The target is a glutaredoxin-like protein from Actinomycetes, possibly one domain of a larger chain.

Target sequence: MSGNTGNTVNTVTFVDRVGCHLCDEAKETVTHVIDSVAQETGYMWTLNVVDVDSDSELLELYDWEVPVVLINGRQHSFHRVDERRLKASLIRATRTNTH

Starting nanobody, numbered sequentially from its first residue: QVQLQESGGGLVQPGGSLRLSCAASGSTISDYAMGWYRQAPGKQREPVAISDVDGNTLYAEPVKGRFTISRDNAQNKVYLQMNSLKPEDTAVYYCWLDTEGLTGRSWGQGTQVTVSS

Backbone model:
């Protein structure tokens, strides 16, 4: 059985909006950082993109903030992403598979 | 478990100022956004301000220019400086930090702000 969380370990959720230029810029940065973390540390992070307009609860919470970056379900940043800070945050938040 | 404790509320005259504080325990705030919501009696909870990890801020339109959010990562706190207070700002103010998932948030117990003559 698989859950819809696919990679129940380390996930970056990116909340965006169709046609949002700021979102496109931020997503490029997030993608680059995820790749850099994998190359430099071996830690793998899955990117899960969701449309803020697809759900009224998402809209209520995030409409004014898009794009939003969440790390393992906790909000990290909105609008613009600082590459160096995000990289450090991903490394610190990485959950290992050991129990 | 994350715990949030707001303080600094009270009764103030119109035009006055208050500074709200939110202390977090059980999680470091340096990696995450934090913010403030408020809820007036009989109304829905509404956003007030958010501060991201990079120092960017966002304010709801009714409070722009009057409220300032700031954070102290070393003390694990976030603040809301409220100036030029109006009766319409009367509400319970809550700080928040996400706990899990897209809709999971940890909320403090709230602090009452009352702006009245």
């Amino acid at each position: 059985m698989s859950g819809n969380t696919g990679n129940t370990v380390n996930t970056v959720t990116f909340v965006d909006r169709v046609g949002c230029h700021l979102c496109d810029e931020a997503k490029e940065t997030v993608t680059h950082v995820i790749d850099s973390v994998a190359q430099e540390t071996g830690y793998m992070w899955t990117l899960n993109v969701v449309d803020v307009d697809s759900d009224s609860e998402l809209l209520e919470l995030y409409d004014w903030e898009v794009p939003v970056v969440l790390i393992n379900g906790r909000q990290h940043s909105f609008h613009r992403v600082d590459e160096r800070r995000l990289k450090a945050s991903l490394i610190r938040a990485t959950r290992t598979n050991t129990h | 478990q994350v715990q949030l404790q707001e303080s600094g509320g009270g009764l103030v005259q119109p035009g006055g100022s208050l500074r709200l504080s939110c202390a977090a325990s059980g999680s470091t705030i340096s990696d995450y956004a934090m913010g403030w919501y408020r809820q007036a009696p009989g109304k829905q909870r509404e956003p007030v301000a958010i501060s991201d990890v990079d120092g960017n801020t966002l304010y709801a339109e009714p409070v722009k220019g009057r409220f300032t959010i700031s954070r102290d990562n070393a003390q694990n706190k976030v603040y809301l400086q409220m100036n030029s207070l109006k009766p319409e700002d009367t509400a319970v103010y809550y700080c928040w930090l996400d706990t899990e998932g897209l809709t999971g948030r940890s909320w403090g117990q709230g602090t009452q702000v009352t702006v009245s003559s």

Every structure and every binding effect described here came out of computation; none was measured at the bench.

The first design changed tyrosine 32 to phenylalanine in CDR1, the first of the nanobody's three binding loops. What this edit was predicted to do to binding was leave it about as it was. In the template, meaning the best design so far and here the starting nanobody, Tyr32 lay against the target's Arg74. Phe32 did the same. The two side chains differ only by a hydroxyl, so that group probably contributed little here. The template stayed unchanged.

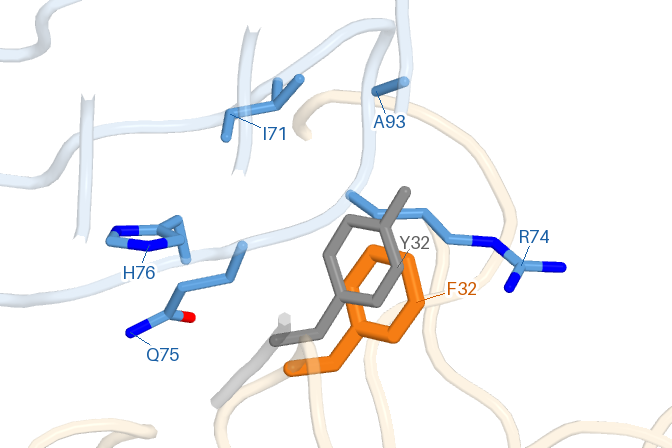
Tyrosine 32 to phenylalanine, with the old side chain in gray, the new one in orange and target residues including Arg74 and Gln75 in blue. Only one of the repeated predictions is pictured each time, with dashes for its possible hydrogen bonds; the description keeps to bonds found in a majority of the models.

The second design changed aspartate 98 to phenylalanine in CDR3, the third loop. Entry for this variant: predicted to be an equivalent binder, near enough. Asp98 had rested on the target's Gln75; Phe98 kept that contact and reached the target's Tyr62 as well. An aromatic ring can gain contact area where a carboxylate cannot, but it also gives up a charge, and the two effects may have offset each other. The starting nanobody remained the template.

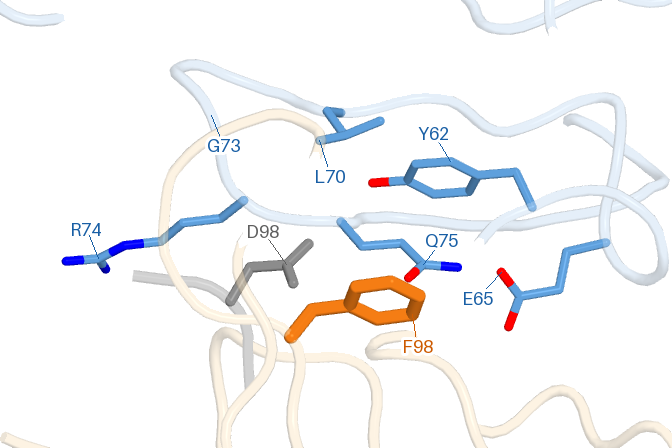
Aspartate 98 to phenylalanine, drawn with target residues including Tyr62, Arg74 and Gln75.

Next came threonine 57 to phenylalanine, at the end of CDR2, the second loop. Relative to the template, the edit was not predicted to alter the association with the target appreciably. Thr57 had only grazed the target's Phe78, and the larger Phe57 managed no more than that. Elsewhere, the binder's Asp98 lost its contact with the target's Gln75. The new ring apparently pointed where there was little of the target to meet, so its extra size bought nothing. This edit, too, was set aside.

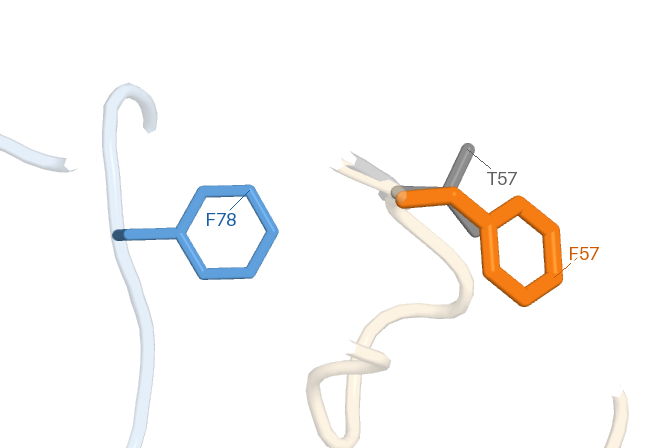
Threonine 57 to phenylalanine, beside the target's Phe78.

The fourth design changed aspartate 52 to asparagine, in CDR2. With this edit made, binding to the target was predicted to be better. Asp52 had sat against the target's Ser77 and Phe78. Asn52 held on to Phe78, and its side chain formed a hydrogen bond to the backbone of His76. Other binder residues gained contacts too: Tyr37 bonded to the backbone of Glu60, Arg45 formed a salt bridge with Glu60, and Thr103 bonded to Glu57. A neutral amide probably suits this polar stretch of backbone better than a charged carboxylate, though the distant gains may have mattered as much. The edit was carried forward, and Asn52 became part of the template.

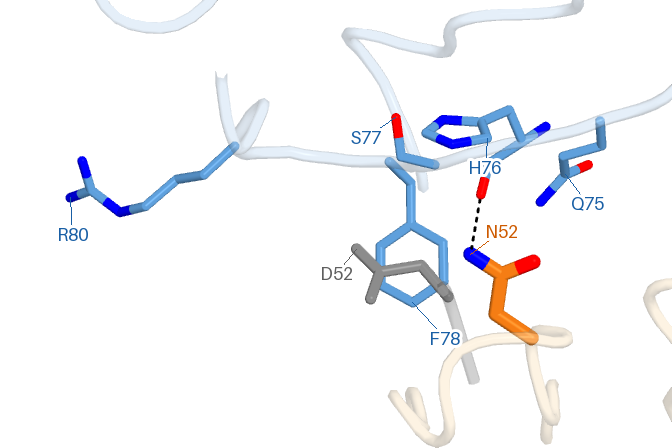
Aspartate 52 to asparagine, with target residues including His76, Ser77 and Phe78.

The fifth design changed isoleucine 50 to proline, also in CDR2. Engagement of the target by this variant was predicted to wane. Ile50 had lain against the target's Trp64 and Glu65. Pro50 kept Trp64 and exchanged Glu65 for Phe78. Asp54 of the binder picked up His76, but Asp98 let go of Gln75, and Arg105 lost its salt bridge with Glu65. Proline is smaller and more rigid than isoleucine, which may have disturbed the neighboring contacts. Ile50 was retained.

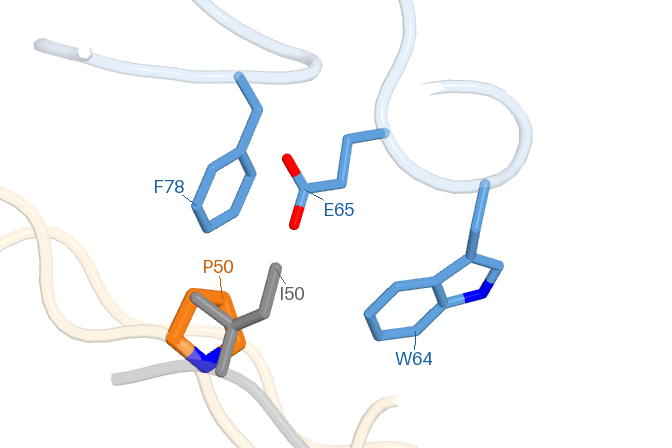
Isoleucine 50 to proline, facing the target's Trp64, Glu65 and Phe78.

The sixth design changed leucine 102 to tryptophan, in CDR3. Against the target, this form was predicted to perform far worse than the template. Leu102 had nestled among the target's Val50, Leu58 and Leu70, while its backbone hydrogen-bonded to Tyr62. With Trp102, the modelling could not settle on a reliable arrangement of the complex, so no new contacts can be described. The likeliest reason is size: tryptophan is much bulkier than the leucine that these hydrophobic residues had accommodated. Leu102 stayed.

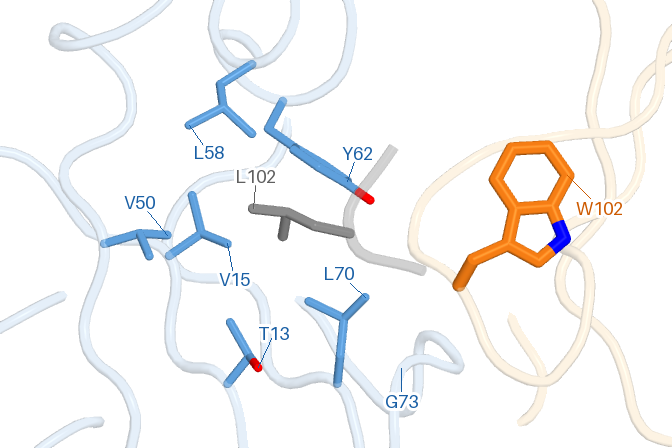
Leucine 102 to tryptophan, the variant laid onto the earlier design's pose, with target residues including Val50, Leu58, Tyr62 and Leu70.

The seventh design changed glutamate 100 to proline, in CDR3. What this edit was predicted to do to binding was strengthen it. Glu100 had made a salt bridge with the target's Arg95. Pro100 gave that up and came only loosely near Gly73 and Arg74. The contacts do not explain the result, since losing a charge pair would ordinarily be expected to cost something. Proline does restrict a loop's freedom, and that may have helped. Pro100 joined Asn52 in the template.

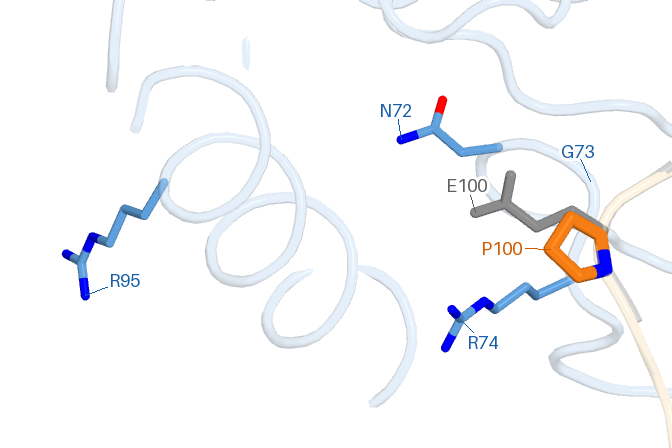
Glutamate 100 to proline, with target residues including Gly73, Arg74 and Arg95.

The eighth design returned to position 98, this time changing aspartate to tyrosine. Entry for this variant: predicted to be a much impaired binder. Asp98 now touched the target's Arg74 and Gln75, and its side chain hydrogen-bonded to the backbone of Gln75. Tyr98 made more contacts, not fewer: it lay against Leu61, Tyr62, Gln75 and Phe78 and hydrogen-bonded to Glu65 and to the backbone of Leu61. But the whole binder shifted on the target. Tyr32 lost Arg74, Ala33 exchanged Gln75 for Phe78, and Tyr37 lost its bond to the backbone of Glu60. The large ring probably found its own partners at the expense of the rest of the interface. Asp98 was kept.

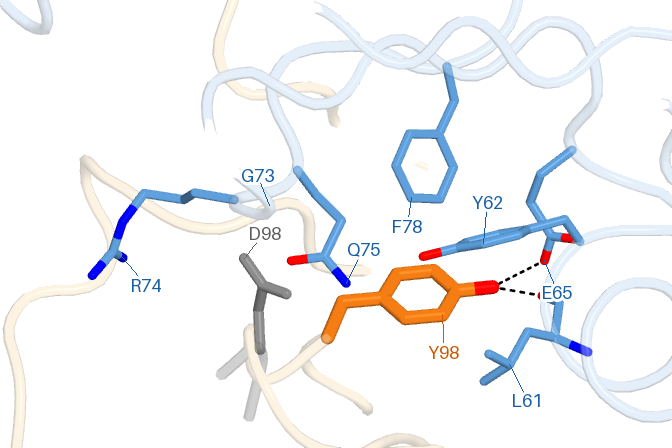
Aspartate 98 to tyrosine, with target residues including Leu61, Tyr62, Glu65 and Gln75.

The ninth design changed leucine 102 to phenylalanine. Relative to the template, this edit was predicted to weaken the association with the target severely. The leucine had the same surroundings as before, namely the target's Val50, Leu58 and Leu70, with the backbone bond to Tyr62. As with tryptophan, no dependable placement of the complex emerged. Phenylalanine is hydrophobic too, so greasiness alone was evidently not enough; its larger, flat ring may fit poorly. The template did not change.

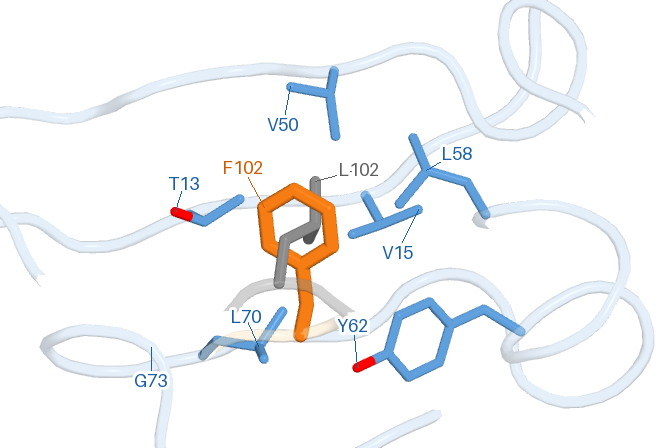
Leucine 102 to phenylalanine, with target residues including Val50, Leu58, Tyr62 and Leu70.

The tenth design changed alanine 33 to threonine, in CDR1. With this edit made, binding to the target was predicted to be far poorer. Ala33 had rested on the target's Gln75. Thr33 still did, and its side chain added a hydrogen bond to the backbone of Gln75, while the binder's Asp31 gained a backbone bond to Arg74. On contacts alone, this should have looked like an improvement, so they do not account for the loss. Threonine's extra bulk in a close-fitting spot is one possibility. Ala33 remained.

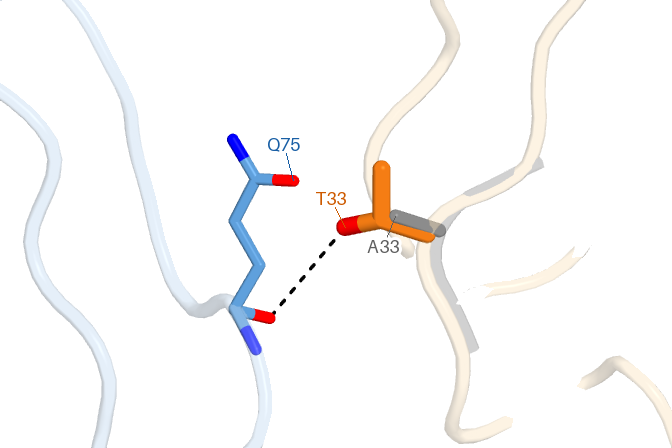
Alanine 33 to threonine, next to the target's Gln75.

The eleventh design changed aspartate 98 to glycine. Engagement of the target was predicted to wane. Glycine has no side chain, and the contacts of Asp98 with the target's Arg74 and Gln75 disappeared without a steady replacement. Nearby, Asn52 exchanged its bond to the backbone of His76 for one to Gln75, Ile50 lost Phe78, and Thr103 lost its bond to Glu57. The simplest inference is that the polar, charged side chain of Asp98 was doing useful work beside Gln75. It was retained.

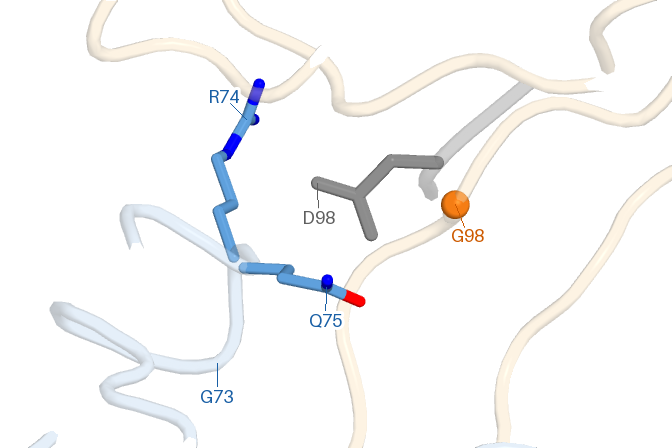
Aspartate 98 to glycine, with the target's Gly73, Arg74 and Gln75.

The twelfth design changed asparagine 56 to serine, in CDR2. Against the target, this form was predicted to perform worse than the template. Asn56 had just brushed the target's Phe78, and so did Ser56. Nothing in the contacts explains the drop; serine's shorter side chain may simply cover less of the surface. Asn56 stayed in place.

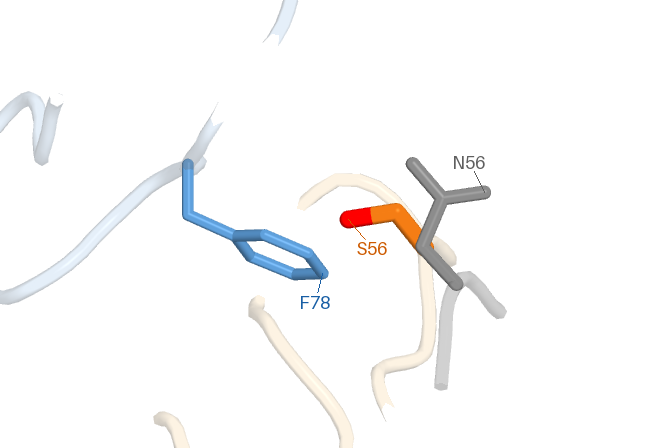
Asparagine 56 to serine, near the target's Phe78.

The thirteenth design changed glycine 101 to tyrosine, in CDR3. What this edit was predicted to do to binding was weaken it greatly. Gly101 had paired backbone to backbone with the target's Gly73. For Tyr101, the modelling gave no trustworthy pose, so the fate of that pairing is unknown. Since the bond did not involve a side chain, the contacts cannot say why tyrosine failed here. The template kept its glycine.

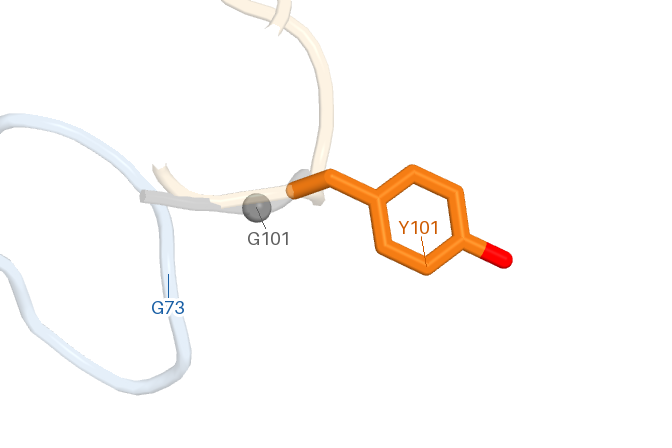
Glycine 101 to tyrosine, opposite the target's Gly73.

The fourteenth design changed arginine 105 to lysine, in CDR3. Entry for this variant: predicted to be a far weaker binder. Arg105 had lain along the target's Leu61 and formed a salt bridge with Glu65. Lysine carries the same positive charge, yet the complex could no longer be placed with confidence. Charge alone therefore seems insufficient; arginine's larger, flat head group, with more hydrogen-bonding capacity, may be what this site uses. Arg105 was left alone.

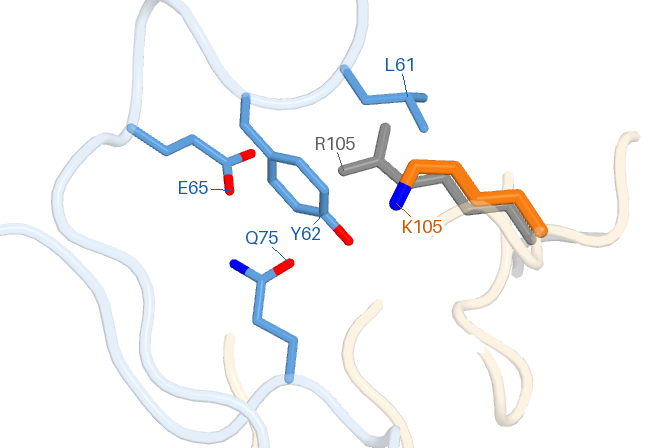
Arginine 105 to lysine, with target residues including Leu61, Tyr62 and Glu65.

The fifteenth design changed tyrosine 32 to arginine. Relative to the template, this edit was predicted to strengthen the association with the target. Tyr32 had lain against the target's Arg74 and hydrogen-bonded to it. Arg32 instead placed a positive charge close to that same positively charged residue, which would normally be unfavorable. The binder's Ile50 meanwhile exchanged Phe78 for Glu65. These contacts leave the gain unexplained. Arg32 nevertheless entered the template, alongside Asn52 and Pro100.

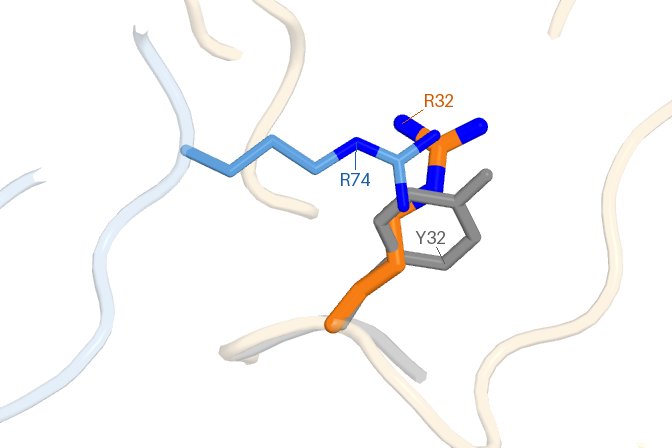
Tyrosine 32 to arginine, beside the target's Arg74.

The sixteenth design tried leucine 102 to phenylalanine again, now on the altered template. With this edit made, binding was predicted to be poorer. This time the pose could be read. Leu102 had touched the target's Val50 and Leu58; Phe102 touched both, along with Thr13, Val15, Tyr62 and Leu70. Yet the backbone bond from residue 102 to Tyr62 was gone, and so was the pairing of the binder's Gly101 with Gly73. The bigger ring probably filled the hydrophobic site at the cost of the loop's backbone bonds. Leu102 was kept once more.

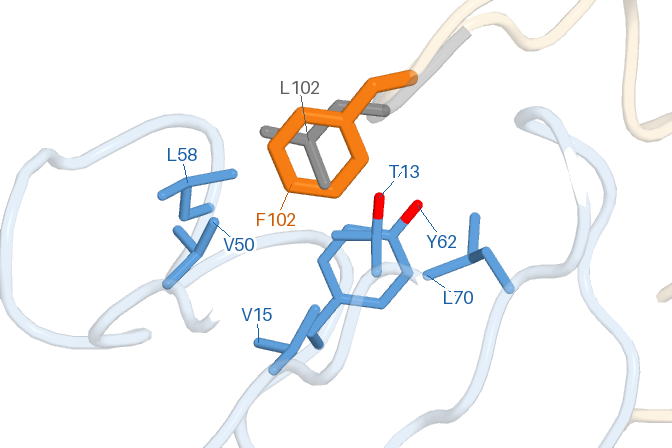
Leucine 102 to phenylalanine on the later template, with target residues including Thr13, Val15, Leu58 and Tyr62.

The seventeenth design changed glycine 101 to arginine. Engagement of the target was predicted to intensify. Arg101 preserved the backbone pairing with the target's Gly73, and its side chain made no listed contact of its own. Around it, Tyr37 reached Leu61, and Leu102 reached Thr13 and Tyr62, although Leu102 lost its backbone bond to Tyr62 and Thr103 its bond to Glu57. Because arginine is also large, bulk alone cannot be what ruled out tyrosine here. The gain may come from the improved packing of the neighbors. Arg101 was carried forward.

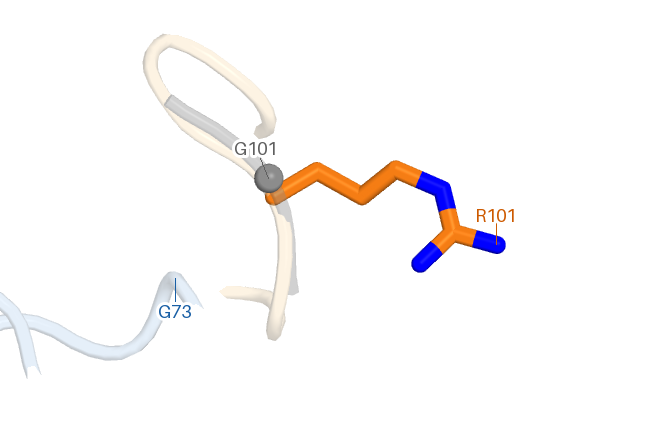
Glycine 101 to arginine, opposite the target's Gly73.

This seventeenth design was the overall best, predicted to bind far better than the starting nanobody. It carries four edits: Tyr32 to arginine, Asp52 to asparagine, Glu100 to proline and Gly101 to arginine.

Final nanobody: QVQLQESGGGLVQPGGSLRLSCAASGSTISDRAMGWYRQAPGKQREPVAISNVDGNTLYAEPVKGRFTISRDNAQNKVYLQMNSLKPEDTAVYYCWLDTPRLTGRSWGQGTQVTVSS

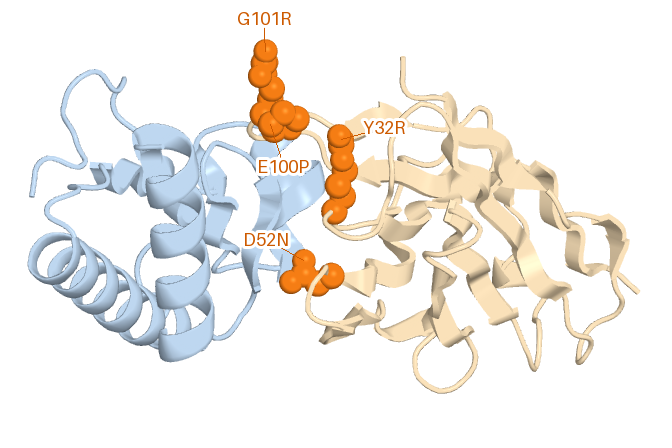
The whole final complex, with the target in pale blue, the binder in pale orange and the side chains that differ from the start shown as orange spheres.

The predictions favor a binder that meets this target with a compact hydrophobic center and well-placed polar groups around it. At the center is position 102, which wants leucine: the larger aromatics were disfavored each time, even when phenylalanine touched more of the target. Position 50 favors isoleucine over proline, against Trp64 and Glu65. Position 105 wants arginine specifically, lying on Leu61 and paired with Glu65; lysine's matching charge did not suffice.

Along the target's strand from Arg74 to Phe78, small or polar side chains do best. Position 33 favors alanine over threonine, and position 52 a neutral asparagine over aspartate. Position 98 is best left as aspartate: glycine and tyrosine were disfavored, while phenylalanine was merely neutral on the starting design. Asparagine is favored over serine at position 56, and position 57 offers little either way.

Three preferences are less well understood. Arginine at 32, proline at 100 and arginine at 101 were each favored, but their own contacts do not show why, so they are safer as starting points than as rules. Above all, the predictions warn against counting contacts: several edits that added them, notably threonine 33 and tyrosine 98, were expected to bind far worse. A new side chain should be judged by whether it leaves the surrounding interface intact.